The target is ADP-ribosylation factor.

Target sequence: MGLNFTKLFSRLFAKKEMRILMVGLDAAGKTTILYKLKLGEIVTTIPTIGFNVETVEYKNISFTVWDVGGQDKIRPLWRHYFQNTQGLIFVVDSNDRDRVVEARDELHRMLNEDELRDAVLLVFANKQDLPNAMNAAEITDKLGLHSLRQRHWYIQSTCATSGEGLYEGLDWLSNNIATKVNNLNIPF

Starting minibinder sequence: SSDEELEAQIETLIRKIMATLEAIADVKRKLNRTDSGADRARYRRIIARLRRILKDLLERYLAKMDQ

A model of the two together, with the target as the first chain:
């Protein structure tokens, strides 16, 4: 049976339209996670020309997913998805030691975007079911998460195929988006 | 200058690409709200047409980025 994630985002439904980005290297498990959310029909752009963005629209929230890395010519199109982004989910393959440095570099490249400076960061250390996977502490170190300043971040161990860890991570994300938006709306 | 003209053309293509993506999202929301089989079939045909437009715009964008 699948988990029901629609309640996790209920605190965000009265807000203006927003986007939650989920990114990471290819094969990190992003599409599996998106299917597990069961929020609606996934719409894909045109993967045959290297622009492969998956979206699902649920209420006022757009969940938008793509692979980082790859063609530099596509990166300018990514900037148009940064508008109204309140949450950034970075998915890493915890069993892929060969590419974890590439994943770190892409993560920090994304975090340097001005439009994303206010986004809350959730890291999914995915594929924890594999016997040699790096644990969350190792991934934290390899991604340089402790060097992030003035960024709300959290790391969650997950197995996307079973759904393990997804509820806990997304609960953190939803609460921290809601808290941040409410603080910005309180006048003095 | 020709550099300014190229940049304007690229920006126009980006705007058209984003508008097409939003149009697809709008039609998908309509698709999700209806139980009518005829309406659902019509919306899917509209989405297919918009995806062809999107592909053409993306090909033009990539050609400009190669200049």
């Amino acid at each position: 049976m699948g988990l029901n994630f629609t309640k996790l985002f209920s605190r965000l439904f009265a807000k203006k339209e927003m986007r939650i980005l989920m990114v990471g290297l290819d094969a990190a498990g992003k599409t599996t996670i998106l299917y597990k959310l069961k929020l609606g029909e996934i719409v894909t752009t045109i993967p045959t020309i290297g622009f492969n963005v998956e979206t699902v629209e649920y209420k006022n929230i757009s969940f938008t997913v793509w692979d980082v890395g790859g063609q530099d010519k596509i990166r300018p199109l990514w900037r148009h998805y940064f508008q109204n982004t309140q949450g950034l989910i970075f998915v890493v393959d915890s069993n892929d030691r060969d590419r974890v440095v590439e994943a770190r570099d892409e993560l920090h490249r994304m975090l340097n975007e001005d439009e994303l400076r206010d986004a809350v960061l959730l890291v999914f250390a995915n594929k924890q079911d594999l016997p040699n996977a790096m644990n969350a502490a190792e991934i934290t170190d390899k991604l340089g998460l402790h060097s992030l300043r003035q960024r709300h971040w959290y790391i969650q161990s997950t197995c996307a195929t079973s759904g393990e860890g997804l509820y806990e991570g997304l609960d953190w994300l939803s609460n921290n988006i809601a808290t941040k938006v409410n603080n910005l709306n309180i006048p003095f | 200058s020709s550099d300014e003209e190229l940049e304007a053309q690229i920006e126009t293509l980006i705007r058209k690409i984003m508008a097409t993506l939003e149009a697809i999202a709008d039609v998908k929301r309509k698709l999700n709200r209806t139980d009518s089989g005829a309406d659902r079939a019509r919306y899917r045909r509209i989405i297919a047409r918009l995806r062809r437009i999107l592909k053409d715009l993306l090909e033009r964008y990539l050609a400009k980025m190669d200049q």

Every structure and effect described here is a computational prediction rather than a measurement.

## Design 1: M18Q+I24F

In the binder's first helix, Met18 packs against target His80, and Ile24 grazes target Val43. Would M18Q+I24F bind more weakly or more strongly than its parent, the starting design?

Prediction: Probably neither; roughly equal. Gln18 keeps the His80 contact, and the larger Phe24 rests on Val43. That extra nonpolar contact brings no net gain in this pair, so the parent stays.

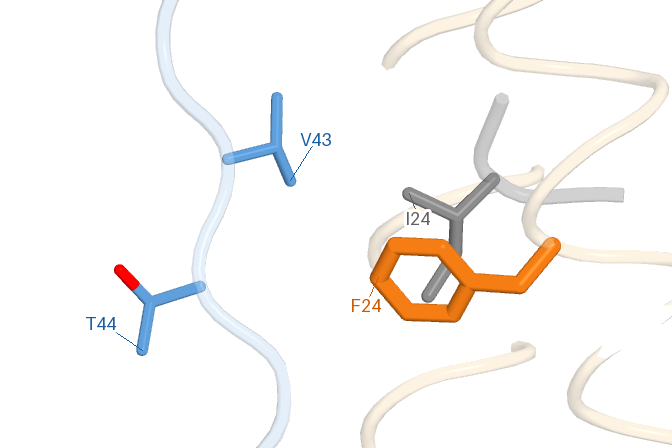
I24F beside target Val43 and Thr44, with the old side chain gray, the new one orange and target residues blue. Each close-up shows one of several predicted models, with close polar atoms joined by dashes; some don't hold up in repeat predictions, and the text doesn't count them.

## Design 2: M65F+D66G

At the end of the binder's second helix, Met65 packs against target Lys73, and Asp66 forms a salt bridge with it. What does M65F+D66G do to binding?

Prediction: It impairs binding. Phe65 still lies against Lys73, but Gly66 makes no steady contact, and binder Leu58 leaves target Phe51. Glycine removes the charge and tends to loosen helices, though the bulkier Phe65 could also be responsible.

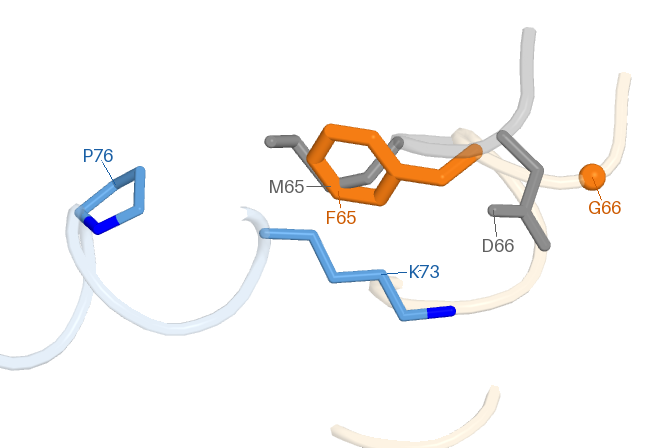
M65F+D66G with target Lys73 and Pro76.

## Design 3: E22K+L62E

Binder Glu22, in the first helix, has no steady target contact, while Leu62, in the second, packs against target Lys73. Does E22K+L62E make the binder stick better?

Prediction: No, it makes binding worse. Lys22 finds no partner, and Glu62 forms a salt bridge with Lys73. The binder shifts, gaining contacts with target Leu77 and Tyr81 but loosening its hold on target Thr44 and Ile46. The new charge pair may not repay that loss.

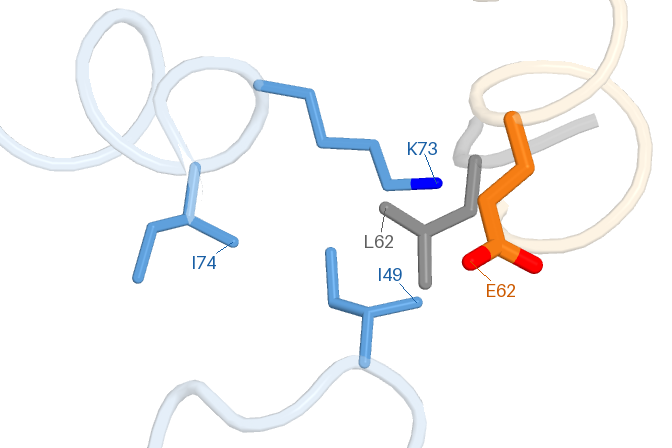
L62E with target Ile49, Lys73 and Ile74.

## Design 4: R29Y+D66E

Binder Arg29, in the first helix, forms a salt bridge with target Glu57 on a strand, and binder Asp66 forms one with target Lys73. Should we expect R29Y+D66E to leave binding intact, or change it?

Prediction: Change it, for the worse. The binder cannot be placed reliably, so its contacts are unknown. Tyrosine removes a charge, whereas glutamate keeps one on a longer side chain, but this pair cannot separate their effects.

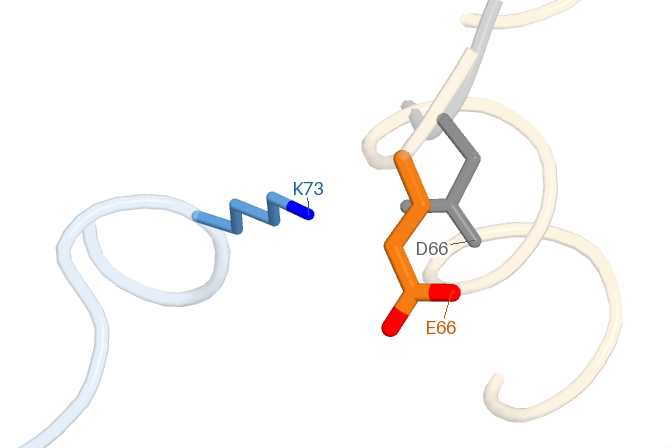
D66E beside target Lys73.

## Design 5: R51M+L54H

In the second helix, binder Arg51 hydrogen-bonds to the backbone of target Thr44 and packs against Ile46. Binder Leu54 rests on target Thr45 and Ile46. Would R51M+L54H bind more weakly or more strongly than the parent?

Prediction: More weakly, most likely. Met51 lies against target Val43, without the hydrogen bond. His54 keeps the packing and bonds to the Thr45 backbone, but binder Leu58 loses target Ile49 and Phe51. The pair may seat the helix less well along this loop.

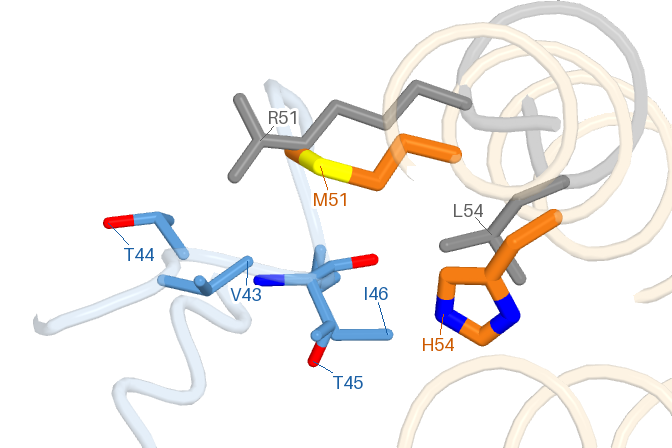
R51M+L54H along target Val43, Thr44, Thr45 and Ile46.

## Design 6: Y61T

Binder Tyr61, in the second helix, hydrogen-bonds to the backbone of target Lys73 and packs against target Leu77. How does Y61T affect binding?

Prediction: It impairs binding severely, and no dependable pose emerges. Threonine has a hydroxyl too, but is probably too short to reach that backbone or cover Leu77. Its branching also suits a helix poorly.

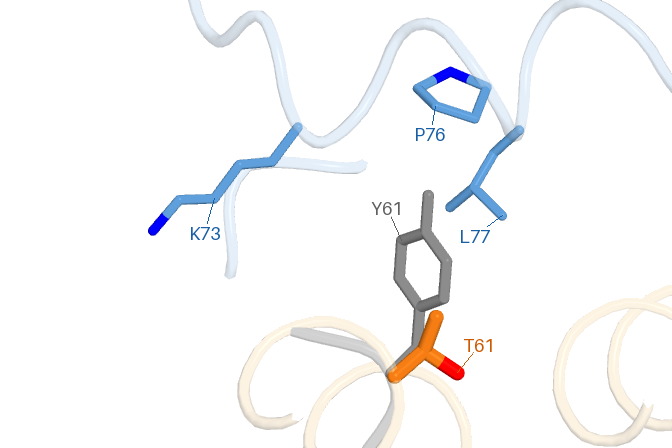
Y61T laid onto the parent's pose, with target Lys73, Pro76 and Leu77.

## Design 7: R29Y

Here the only change is to binder Arg29, the salt-bridge partner of target Glu57. Does R29Y improve the binder's grip?

Prediction: No, it makes binding worse, and the binder's placement is uncertain. This mutation alone could therefore account for the decline in design 4. The lost charge, a poor fit of the rigid ring, or both may be the cause.

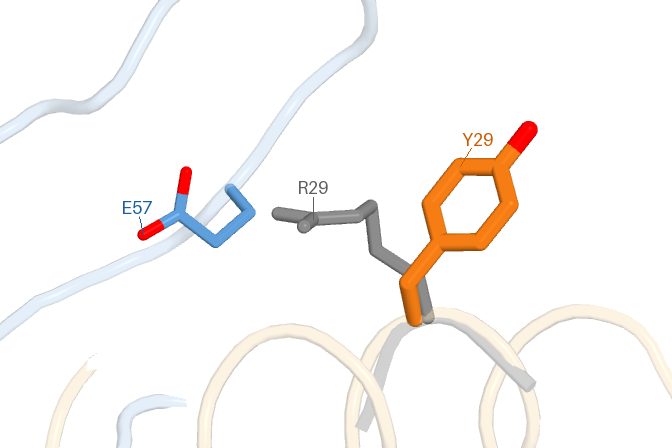
R29Y laid onto the parent's pose, beside target Glu57.

## Design 8: I14Q

Binder Ile14, in the first helix, packs against target His80. Should we expect I14Q to preserve binding, or alter it?

Prediction: Preserve it. Gln14 only brushes target Pro76 and Leu77, suggesting that the original nonpolar contact contributes little. With no gain, the parent stays.

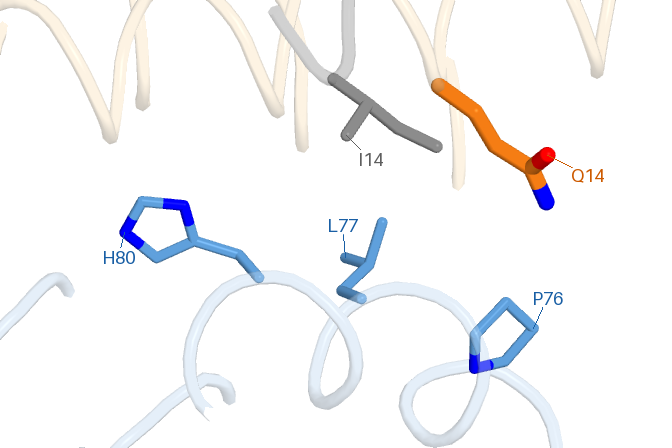
I14Q near target Pro76, Leu77 and His80.

## Design 9: L58F

Binder Leu58, in the second helix, sits against a hydrophobic patch formed by target Ile46, Ile49 and Phe51. Would L58F bind more weakly or more strongly than the parent?

Prediction: Probably neither; about the same. Phe58 contacts target Ile49 and Ile74, and the binder shifts. Its first helix gains target Leu77 and Tyr81, while its second gives up contacts with Thr44, Ile46 and Lys73. These exchanges seem to cancel, and the mutation is not kept.

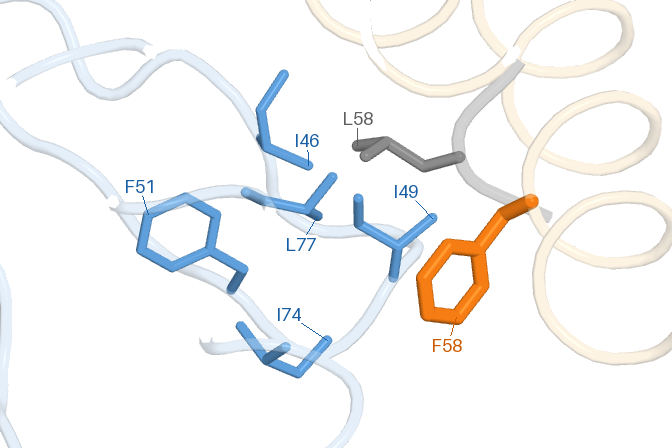
L58F among target Ile46, Ile49, Phe51, Ile74 and Leu77.

## Design 10: I14P+R29I

In the first helix, binder Ile14 touches target His80, and binder Arg29 pairs with target Glu57. What effect does I14P+R29I have on binding?

Prediction: It impairs binding greatly, leaving no reliable pose. Since glutamine is tolerated at position 14, a helix broken by proline is a likelier cause than the lost His80 contact. Ile29, which is branched and uncharged, may add to the damage.

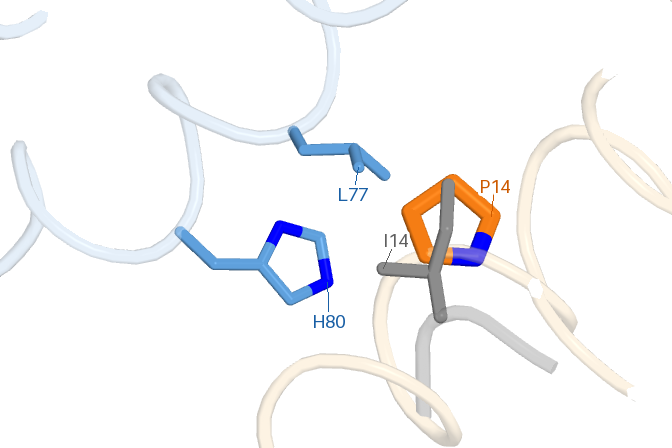
I14P near target Leu77 and His80.

## Design 11: K55Q+D66V

In the second helix, binder Lys55 packs against target Ile46, and binder Asp66 pairs with target Lys73. Does K55Q+D66V help the binder hold on?

Prediction: No, binding gets worse, and the pose is unresolved. Glutamine offers Ile46 a shorter nonpolar stretch than lysine does, and valine offers Lys73 no polar partner. Either could matter.

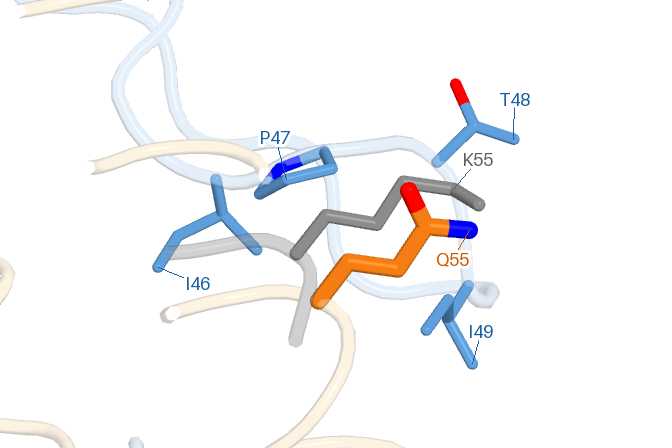
K55Q beside target Ile46, Pro47, Thr48 and Ile49.

## Design 12: K28Q

Binder Lys28, in the first helix, hydrogen-bonds to the backbone of target Glu41 and packs against Glu41 and Val43. Should we expect K28Q to leave binding intact, or change it?

Prediction: Change it, for the better. Gln28 keeps the Glu41 bond, adds bonds to the backbone and side chain of target Thr55, and packs against Val43 and Glu57. Binder Leu31 and Asn32 now engage Glu41 too. An amide both donates and accepts hydrogen bonds, which probably lets it link the target's loop and strand. This design becomes the parent.

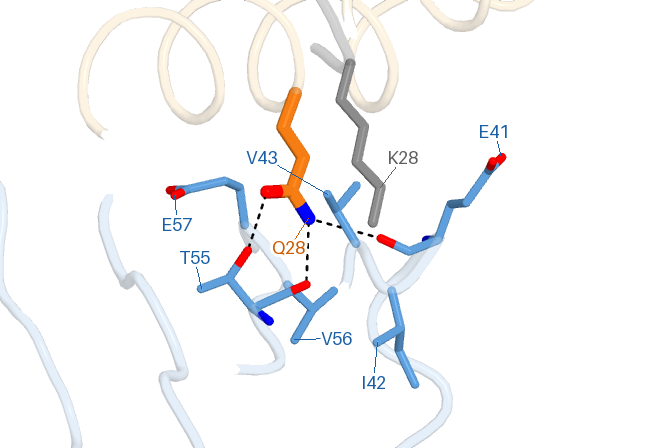
K28Q between target Glu41, Val43, Thr55 and Glu57.

## Design 13: L21I+N32M

In the new parent's first helix, Leu21 packs against target Phe51, His80 and Tyr81, and Asn32 hydrogen-bonds to the backbone of target Glu41 and Glu57. Would L21I+N32M bind more weakly or more strongly?

Prediction: More weakly, most likely. Ile21 retains only Tyr81. Met32 lies against target Gly40 and Glu41 without those hydrogen bonds, and binder Arg40 loses its salt bridge to Glu41. Both poorer aromatic packing and lost polar bonds plausibly contribute.

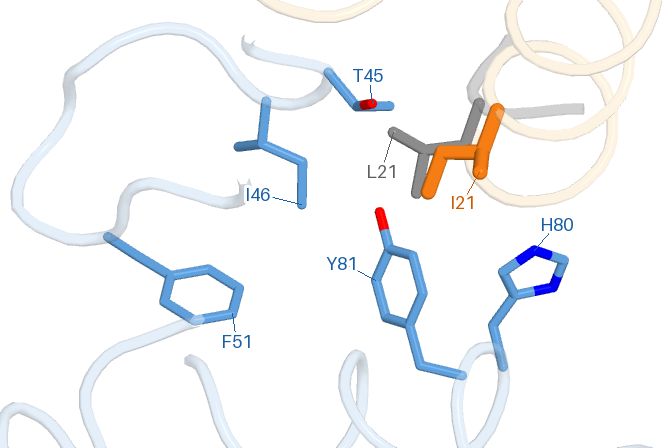
L21I near target Phe51, His80 and Tyr81.

## Design 14: A25K+R29M

In the first helix, binder Ala25 just grazes target Glu57, while binder Arg29 packs against it and forms a salt bridge. What does A25K+R29M do to binding?

Prediction: It enhances binding. Lys25 forms a salt bridge with target Glu17, despite the like charge of target Arg19 nearby, and both Lys25 and Met29 pack against Glu57. Position 29 thus need not be charged, at least alongside Lys25, and flexible methionine may fit where tyrosine does not. Neither mutation can be credited alone, and both pass into the new parent.

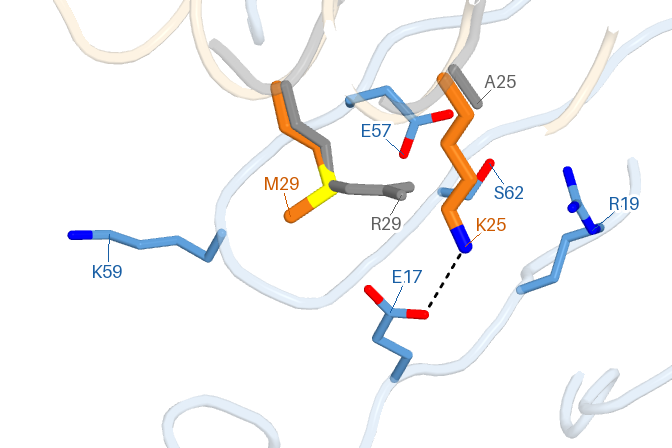
A25K+R29M with target Glu17, Arg19 and Glu57.

## Design 15: Q28L

Binder Gln28 hydrogen-bonds to target Glu41 and Thr55 and packs against Val43 and Glu57. Does Q28L make the binder stick better?

Prediction: No, it makes binding far worse. Leu28 touches all four of those residues and target Val56, but its side chain cannot hydrogen-bond. Binder Leu21 also trades target Phe51 and His80 for Tyr81. Covering polar backbone groups without giving them a partner probably costs more than the packing returns.

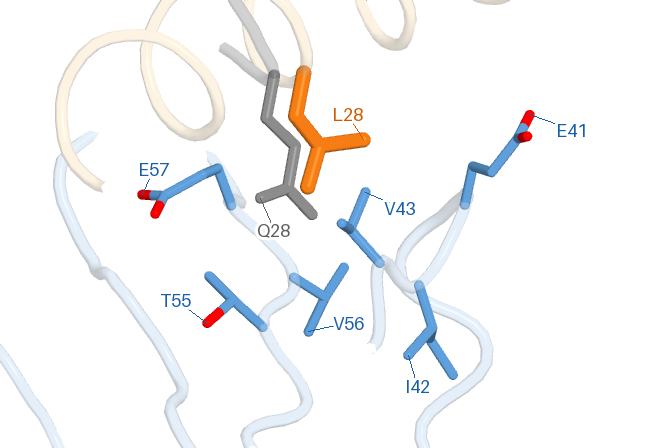
Q28L between target Glu41, Val43, Thr55, Val56 and Glu57.

## Design 16: I14S+R51N

In the current parent, Ile14 only skims target Leu77, while Arg51 hydrogen-bonds to the backbone of target Thr44 and Thr45 and packs against Ile46. Should we expect I14S+R51N to preserve binding, or alter it?

Prediction: Alter it, for the worse. Ser14 still skims Leu77. Asn51 keeps the Thr44 bond and touches Thr45, but loses the second bond and Ile46. Binder Leu21 also leaves target Phe51. The shorter reach at position 51 is the likelier cause, though serine could weaken the first helix.

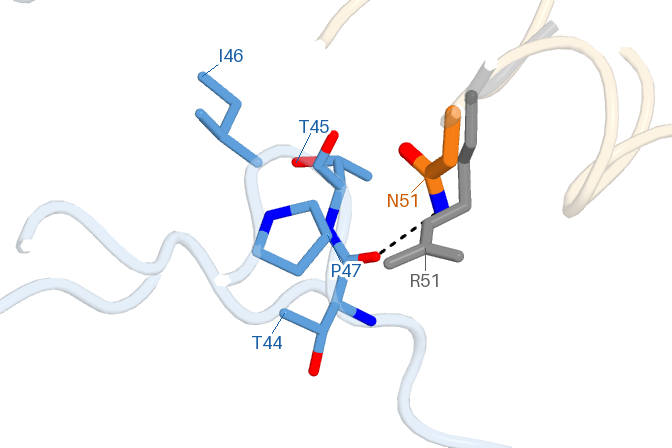
R51N along target Thr44, Thr45, Ile46 and Pro47.

## Design 17: Y61V

Binder Tyr61 still bonds to the backbone of target Lys73 and rests on target Leu77. Would Y61V bind more weakly or more strongly than the parent?

Prediction: Much more weakly, most likely, with no trustworthy pose. Nonpolar valine fares poorly just as polar threonine does, suggesting that a short, branched side chain cannot replace tyrosine's reach and ring.

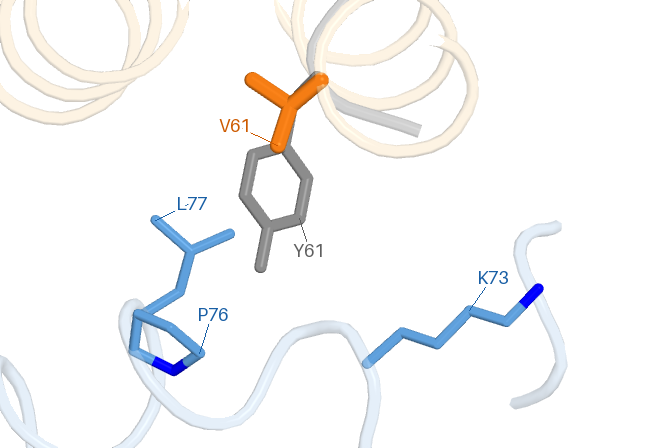
Y61V with target Lys73, Pro76 and Leu77.

## Design 18: D66N

Binder Asp66 still forms its salt bridge with target Lys73. How does D66N affect binding?

Prediction: It leaves binding essentially unchanged. Asn66 hydrogen-bonds to Lys73 and packs against it, while binder Leu62 loses touch with that lysine. A neutral polar partner seems sufficient here, but brings no gain, so the parent stays.

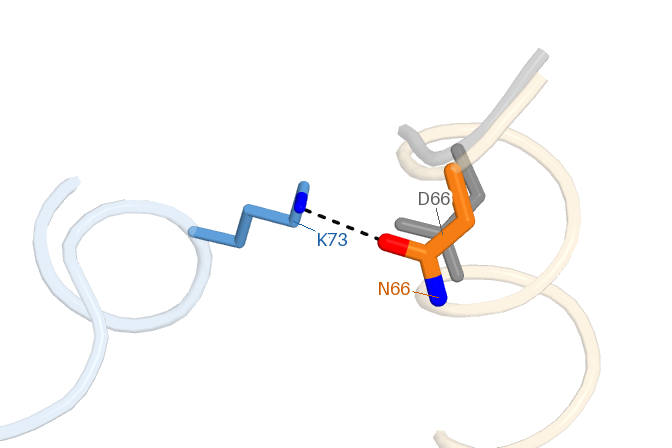
D66N beside target Lys73.

## What the predictions favor

The best design is design 14, carrying A25K+K28Q+R29M. It has a confidently modelled interface and is predicted to bind far better than the starting design.

Final sequence: SSDEELEAQIETLIRKIMATLEAIKDVQMKLNRTDSGADRARYRRIIARLRRILKDLLERYLAKMDQ

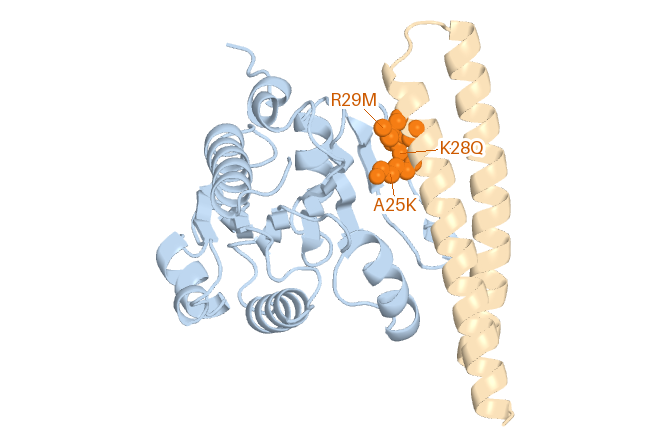
The final complex, with the target pale blue, the binder pale orange and the side chains that differ from the start as orange spheres.

On the binder's first helix, the predictions favor glutamine at 28 to bond with target Glu41 and Thr55, and Lys25 together with Met29 facing target Glu17 and Glu57. They also support keeping Leu21 against target Phe51 and His80, and Asn32 against the target backbone, although these two are tested only together.

On the second helix, they strongly favor Tyr61, reaching target Lys73 and Leu77. Arg51 along the target's Thr44–Ile46 loop and Leu54 beside it appear worth keeping, on evidence from paired mutations. Position 58 accepts leucine or phenylalanine against the hydrophobic patch around target Ile49, and position 66 accepts aspartate or asparagine as a partner for Lys73.

The predictions argue against leucine at 28, short branched residues at 61, tyrosine at 29 and, less directly, proline within the first helix. An added contact or salt bridge is not enough in itself: the favored side chains give the target's polar backbone a partner while leaving the nonpolar packing of both helices largely in place.